# Side-chain requirements for a minibinder against a bacterial transcription elongation factor

A single histidine, set in a long polar loop, distinguished the site studied on the transcription elongation factor of a Saprospirales bacterium. On either side of the loop ran helices in which glutamates alternated with hydrophobic residues. The starting design was a two-helix minibinder of 90 residues.

Target sequence: MKRNPKKEIFDACVKRQEELIDNFTNEIETVEKEMNDRDNMPSQTDHNPAAEQLAMYNELKKELEFLKYEMRVLEELDIEKEYTEVAPGAVVVTDKRTFFVCVSIEEVGISGDKKVFGLSTEAPIYASMKGKKKGEDFQFRSYHYKVLDVY

Starting binder sequence: NDDDDFLEFLREIKLEIILKNFEEKMEELEEEYEEEKEELMERLEEVEDDEEGIEEVIEEIFAANTSYKTMMSAAFSLAKLRMKRVNFDV

Here is the predicted structure of the unmutated complex.
Amino acid sequence: MKRNPKKEIFDACVKRQEELIDNFTNEIETVEKEMNDRDNMPSQTDHNPAAEQLAMYNELKKELEFLKYEMRVLEELDIEKEYTEVAPGAVVVTDKRTFFVCVSIEEVGISGDKKVFGLSTEAPIYASMKGKKKGEDFQFRSYHYKVLDVY
Amino acid sequence: NDDDDFLEFLREIKLEIILKNFEEKMEELEEEYEEEKEELMERLEEVEDDEEGIEEVIEEIFAANTSYKTMMSAAFSLAKLRMKRVNFDV
């Protein structure tokens, strides 16, 4: 079985996380501008959207701070370290999906028409795979996984 | 086995809650927008021959629509992120 370099997987995950951070940053700026524009326009109605806009702004800021925290977790990984068992920083190849243990990242495409998921150590499925080695099995919910490789 | 069924049940509940909260937010935003738009359409009738008044009401209609679209986009982005975090595709 030919491995994708961990650097390639890491770079794809970082890129996806950067895109998400950029998207939320832009959304926050758009909401902030809308809040300021509505404050400066004399209302011709009794409608007052200020509380709703502020609540949305605060929710977006909270999520952005968490996304930035996740980026720091990614940046602190030692991608040069090779693993023989499932641990933070390991790539876990299974018969169903390939995981990179870092933070929660939606499916990313990598070379060879392959796909990888970022997996947080706080995800429930991680507890089922933690410490597993090549050739071992784990079960999560109704699904059975065979660990084909760990690196 | 009973533990696996229980975990899948919990996942489904979490996704349903996120979806329900998003749908409730959409309804709130739409209702607020339709109320503001209705009031503005009534004011548009009141300012019939006042060109500056007409322009001001039209600007308010565009602002209301822009605010609605902005909040809907943000609500969708939040829901999508939260569903991702329930996250693992099994």

All binding outcomes rested on computed assessments of predicted structures, and neither was measured. Each trial altered the parent sequence, the best binder up to that point, and substitutions were carried forward only where stated.

## The flanks and the helical face

The first trial combined L29I, E56I and D89L. Binder L29 had rested on target E52, E56 had grazed target Q44, and D89 had no regular partner. Modeling suggested that the binder lost much of its affinity. The variant could not be placed reliably, so the cause remained unclear.

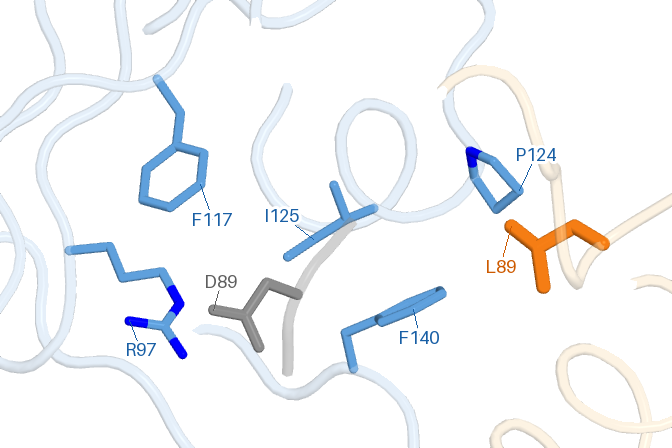
D89L, overlaid on the parent's pose near target R97, F117, P124, I125 and F140, with the old side chain gray, the new one orange and target residues blue. Each close-up shows one of several predicted models, with close polar atoms joined by dashes; the text counts only contacts that most of the models share.

L81F and N87L replaced a leucine lying against target F24 and E63 and an asparagine with no lasting contact. Predicted affinity fell sharply, and no dependable pose emerged. The phenyl ring may have crowded the leucine's site, although its effect was not isolated.

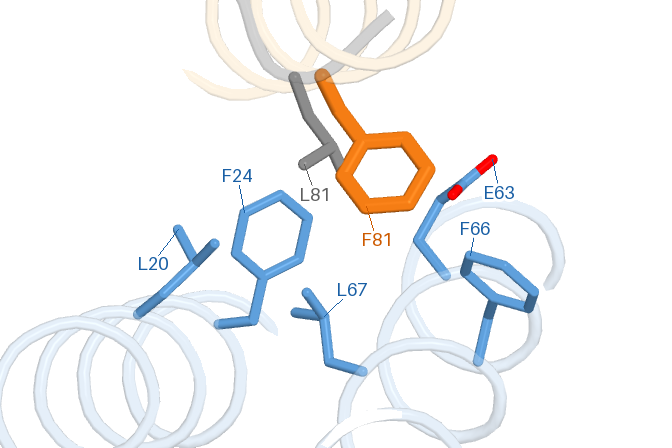
L81F, overlaid on the parent's pose among target L20, F24, E63, F66 and L67.

Next came E32I, A63V, A74L and F88W. The original residues had met, respectively, target H47 and E52, M41, E27 (through the binder backbone) and I125. The modeled interface became weaker. Binder L74 reached target V31, M56 and L60, and W88 added target F99 and F117, but packing on target E34, M41 and H47 was lost elsewhere. The larger side chains may have gained their contacts by unseating neighbors.

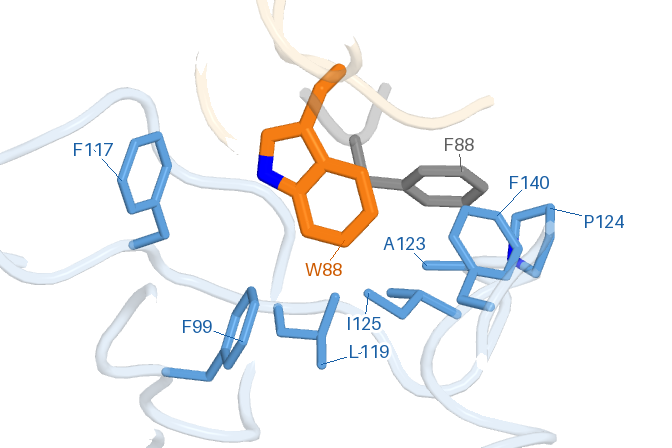
F88W beside target F99, F117 and I125.

A75D and R85F changed an alanine at the edge of target M56 and an arginine that formed a salt bridge with target E63 while lying on F66. Engineered into the parent sequence, they were predicted to loosen binding greatly. No reliable arrangement was found. Either the missing salt bridge or a carboxylate beside methionine could have been responsible.

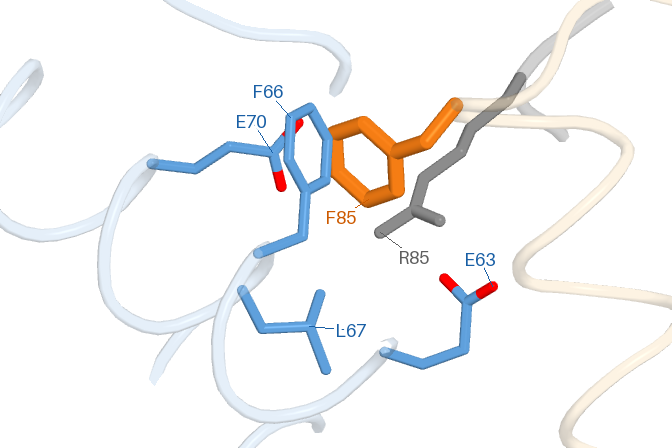
R85F, overlaid on the parent's pose beside target E63, F66, L67 and E70.

## The binder's amino terminus

L7V was paired with A64V. Binder L7 had contacted target R141 through packing and a backbone hydrogen bond, while A64 had only brushed target R38. With both applied, binding was expected to persist about unchanged. V7 kept the packing without the hydrogen bond, suggesting that this bond mattered little. The parent sequence was retained.

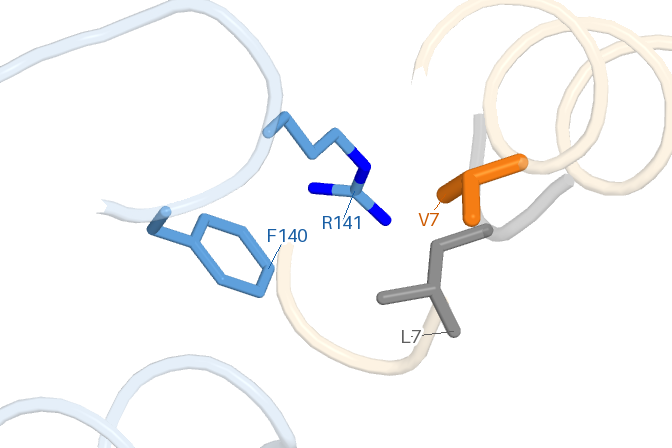
L7V beside target F140 and R141.

D3E lengthened an acidic side chain that had no consistent target partner. Modeling suggested that the binder gained affinity, and the variant became the parent sequence. E3 likewise made no lasting contact. Binder E28 no longer lay near the like charge of target E52, but local contacts did not explain the gain.

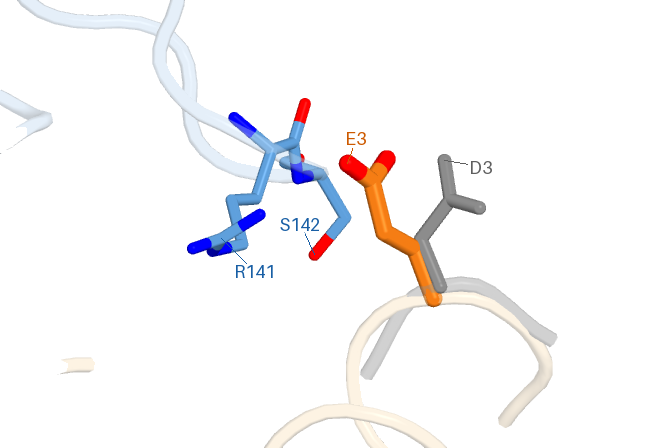
D3E near target R141 and S142, with the earlier binder overlaid on the new pose.

## The histidine loop and adjoining helix

E32S was tested with L78I. Binder E32 had touched target H47 and the similarly charged E52, and L78 had lain across target E59, L60 and E63. Predicted affinity rose, and both substitutions were kept. S32 hydrogen-bonded to target H47, while I78 preserved the leucine's contacts. Relief of charge repulsion was a plausible cause, though neither change was tested alone.

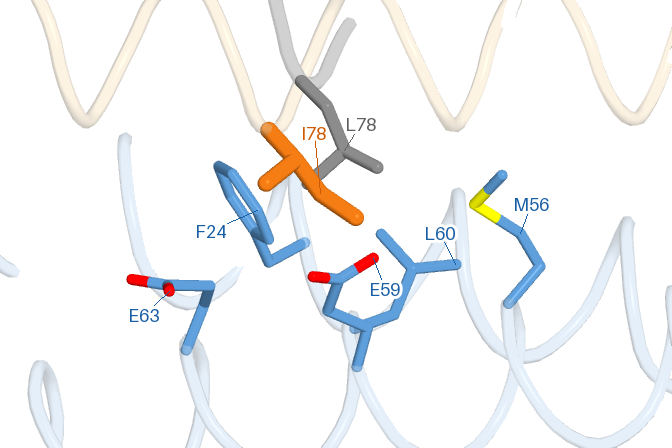
L78I among target F24, M56, E59, L60 and E63.

The following trial introduced E3V, D4W, S32L and E36Y. Binder E3 had been unengaged, D4 and S32 had hydrogen-bonded to target R141 and H47, respectively, and E36 had paired with target R38 and touched H47. The computed interface became stronger, and all four entered the parent sequence. V3 remained free, W4 lay against target F140 and R141, L32 met target H47, P49 and E52, and Y36 spread over target T45, H47, N48 and P49. Broader packing against the loop probably outweighed the lost polar bonds.

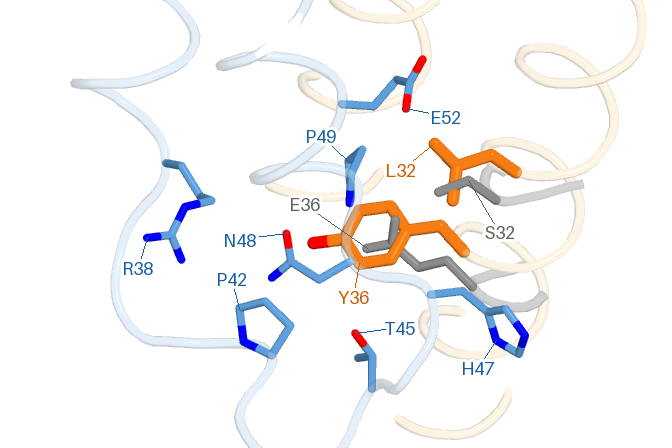
E36Y and S32L against target T45, H47, N48, P49 and E52.

## The center of the helical face

M71N shortened a binder side chain nestled among target E52, Q53 and M56. Introduced alone, it was predicted to loosen binding greatly. N71 still touched target M56 and hydrogen-bonded to the backbone of target P49, but left the other partners. A polar bond evidently could not replace methionine's long, flexible, nonpolar chain.

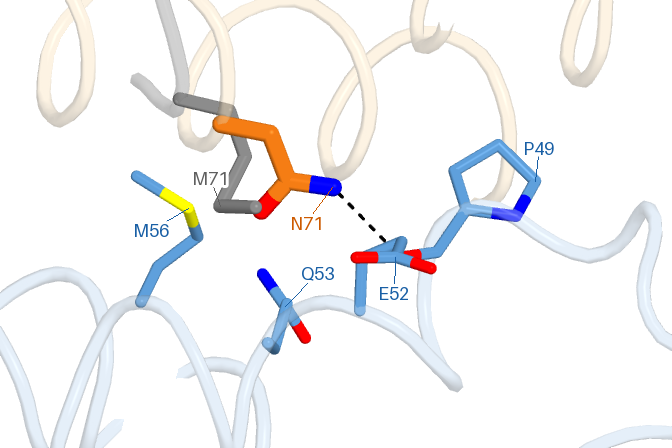
M71N among target P49, E52, Q53 and M56.

M71D changed the same methionine, together with R43K at an unengaged position and R82G at an arginine bridging target E59 and E63. With these applied, binding was expected to weaken severely. K43 reached target Q44, but D71 kept only target Q53 and G82 had no partner. Adding negative charge and removing positive charge probably suited this acidic surface poorly, and glycine may also have destabilized the helix.

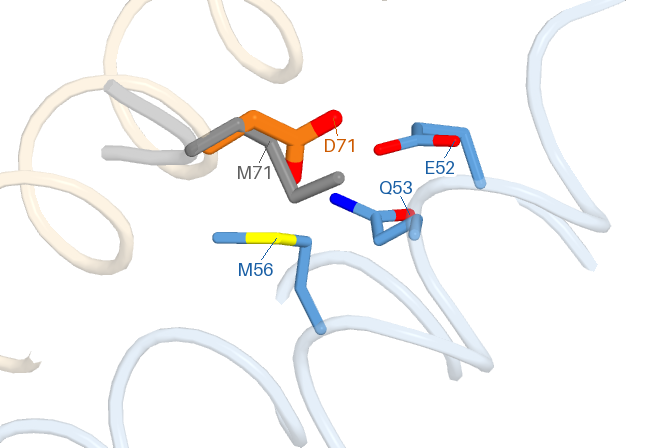
M71D beside target E52, Q53 and M56.

I78V and R85A trimmed the isoleucine over target E59, L60 and E63 and the arginine engaging target E63 and F66. Modeling suggested a large loss of affinity, with no trustworthy pose. As with R85F, removal of the arginine was a likely contributor, but it was again confounded by another substitution.

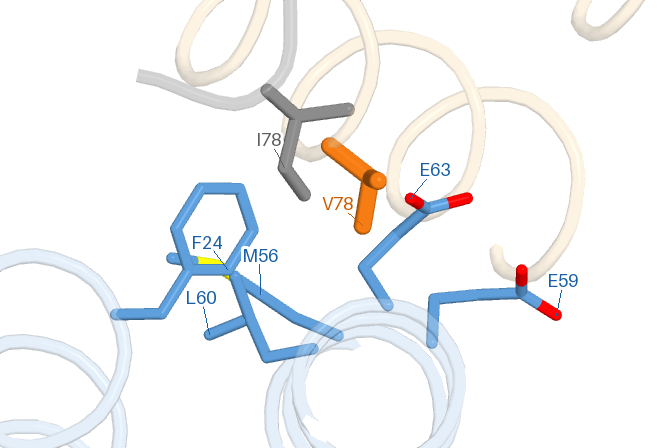
I78V with target F24, M56, E59, L60 and E63.

## The loop surface and the rim

L7Y, Y36E and L81Q were then combined. Binder L7 had skimmed target P124, Y36 had covered the loop, and L81 had contacted target F24, E63 and L67. Predicted affinity went down. Y7 settled on target P124, E36 regained the salt bridge to target R38 but abandoned the loop, and Q81 kept only target F24. The restored ion pair apparently did not repay the lost packing.

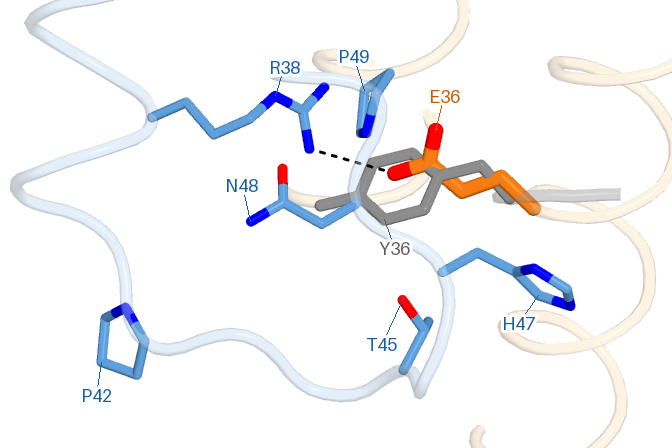
Y36E near target R38, T45, H47, N48 and P49.

L32M exchanged the branched side chain touching target H47, P49 and E52 for a linear one. The modeled interface became weaker. Binder M32 and Y36 both lacked packing against target H47, suggesting that shape mattered here as well as hydrophobicity.

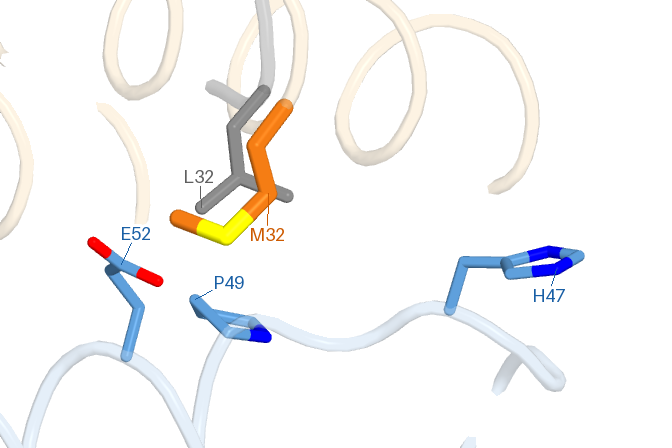
L32M beside target H47, P49 and E52.

Another trial joined W4D, E28R and K84Q. Binder W4 had rested on target F140 and R141, E28 had lain near target E52, and K84 had touched target E106. Engineered into the parent sequence, the set was predicted to tighten binding and was adopted. D4 recovered its hydrogen bond to the backbone of target R141, R28 formed a salt bridge with target E52, and Q84 hydrogen-bonded to target E106. Turning repulsion into attraction offered the simplest explanation, though credit could not be apportioned.

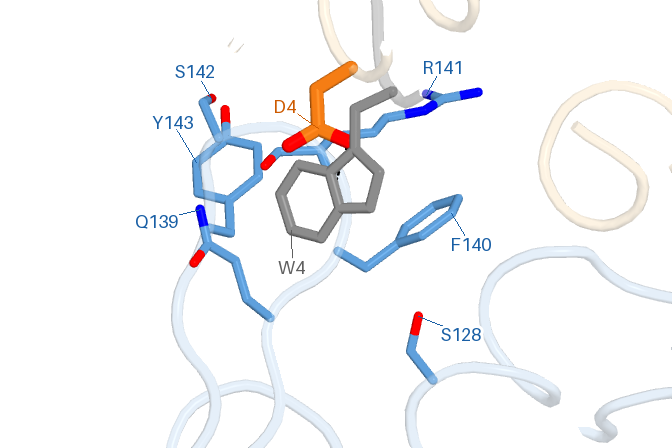
W4D beside target F140, R141 and S142.

L32S, on its own, replaced the leucine now lying against target P49 and E52. Binding was expected to weaken markedly. S32 hydrogen-bonded to target E52, but neither it nor binder Y33 covered target P49, which probably needed a nonpolar partner. Serine's earlier success had come against glutamate, and in company with L78I.

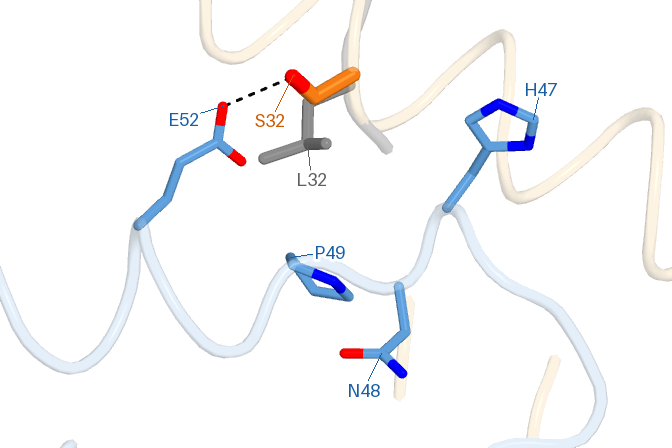
L32S beside target H47, N48, P49 and E52.

## The second helix and the chain ends

E35A, S67R, I78T and L81Q were introduced together. Binder E35 had touched target H47, S67 had hydrogen-bonded to target Q53, and I78 and L81 had covered the patch around target F24, L60 and L67. Modeling suggested that much of the affinity was lost. A35 kept its contact, but R67 approached the like charge of target R38, T78 retained only target E63, and Q81 lay on target L20 and F24. Repulsion and reduced hydrophobic cover may both have contributed.

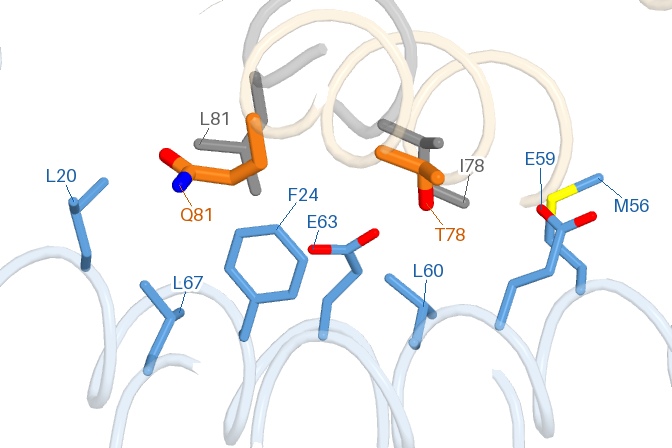
L81Q and I78T among target L20, F24, L60, E63 and L67.

L32S was also combined with R85Q and F88L. Binder L32 had touched target P49 and E52, R85 had engaged target E63 and F66, and F88 had rested on target E106. Predicted affinity dropped steeply. The binder shifted, with S32 bonded to target E52, Q85 disengaged and L88 against target S104. Because L32S alone had been so damaging in prediction, the cost of the others was uncertain.

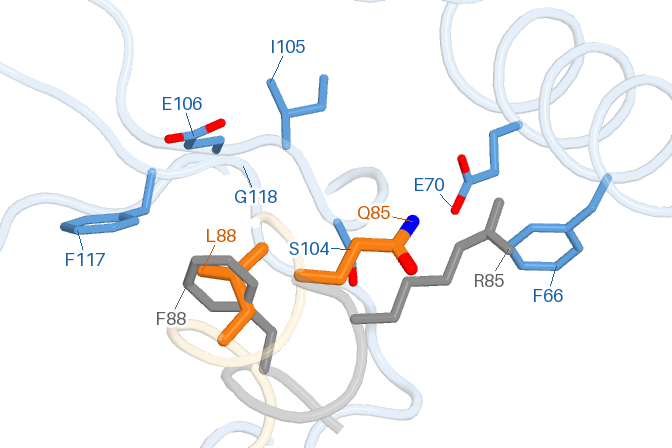
F88L and R85Q near target F66, E70, S104 and E106.

V3E returned glutamate to a position with no regular target partner. The computed interface became weaker. E3 stayed unengaged, while binder L32 and Y33 lost their packing on target P49. The contacts did not reveal how so distant a substitution acted.

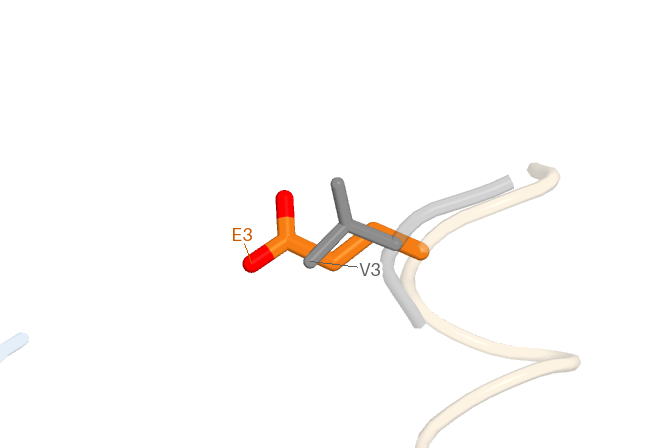
V3E, with no target residue near enough to be drawn.

## What the target favored

The best design was the parent sequence established by W4D, E28R and K84Q. It differed from the start by D3V, E28R, E32L, E36Y, L78I and K84Q, and was predicted to bind far better, through a confidently modeled interface.

Final binder sequence: NDVDDFLEFLREIKLEIILKNFEEKMERLEELYEEYKEELMERLEEVEDDEEGIEEVIEEIFAANTSYKTMMSAAFSIAKLRMQRVNFDV

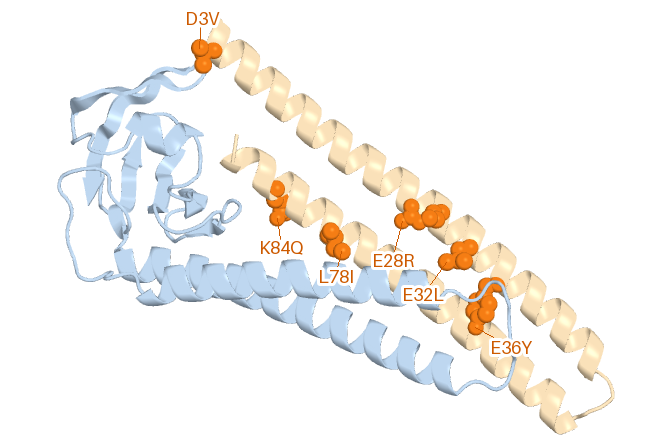
The final complex, with the target pale blue, the binder pale orange and side chains that differ from the start as orange spheres.

On the binder's first helix, the predictions favored leucine at position 32 against target P49 and E52, in preference to methionine or serine. Combined substitutions also supported tyrosine at 36 across the histidine loop and arginine at 28 opposite target E52. Valine was preferred at position 3, for no evident structural reason.

On the second helix, they favored methionine at 71 against target E52, Q53 and M56. With less direct evidence, they favored aliphatic residues at 78 and 81 over target L60 and F24, a small polar residue at 67, and arginines at 82 and 85 facing target E59 and E63. The features to avoid were short polar side chains at packing positions, like charges near target E52 or R38, and bulk added at several packed positions at once.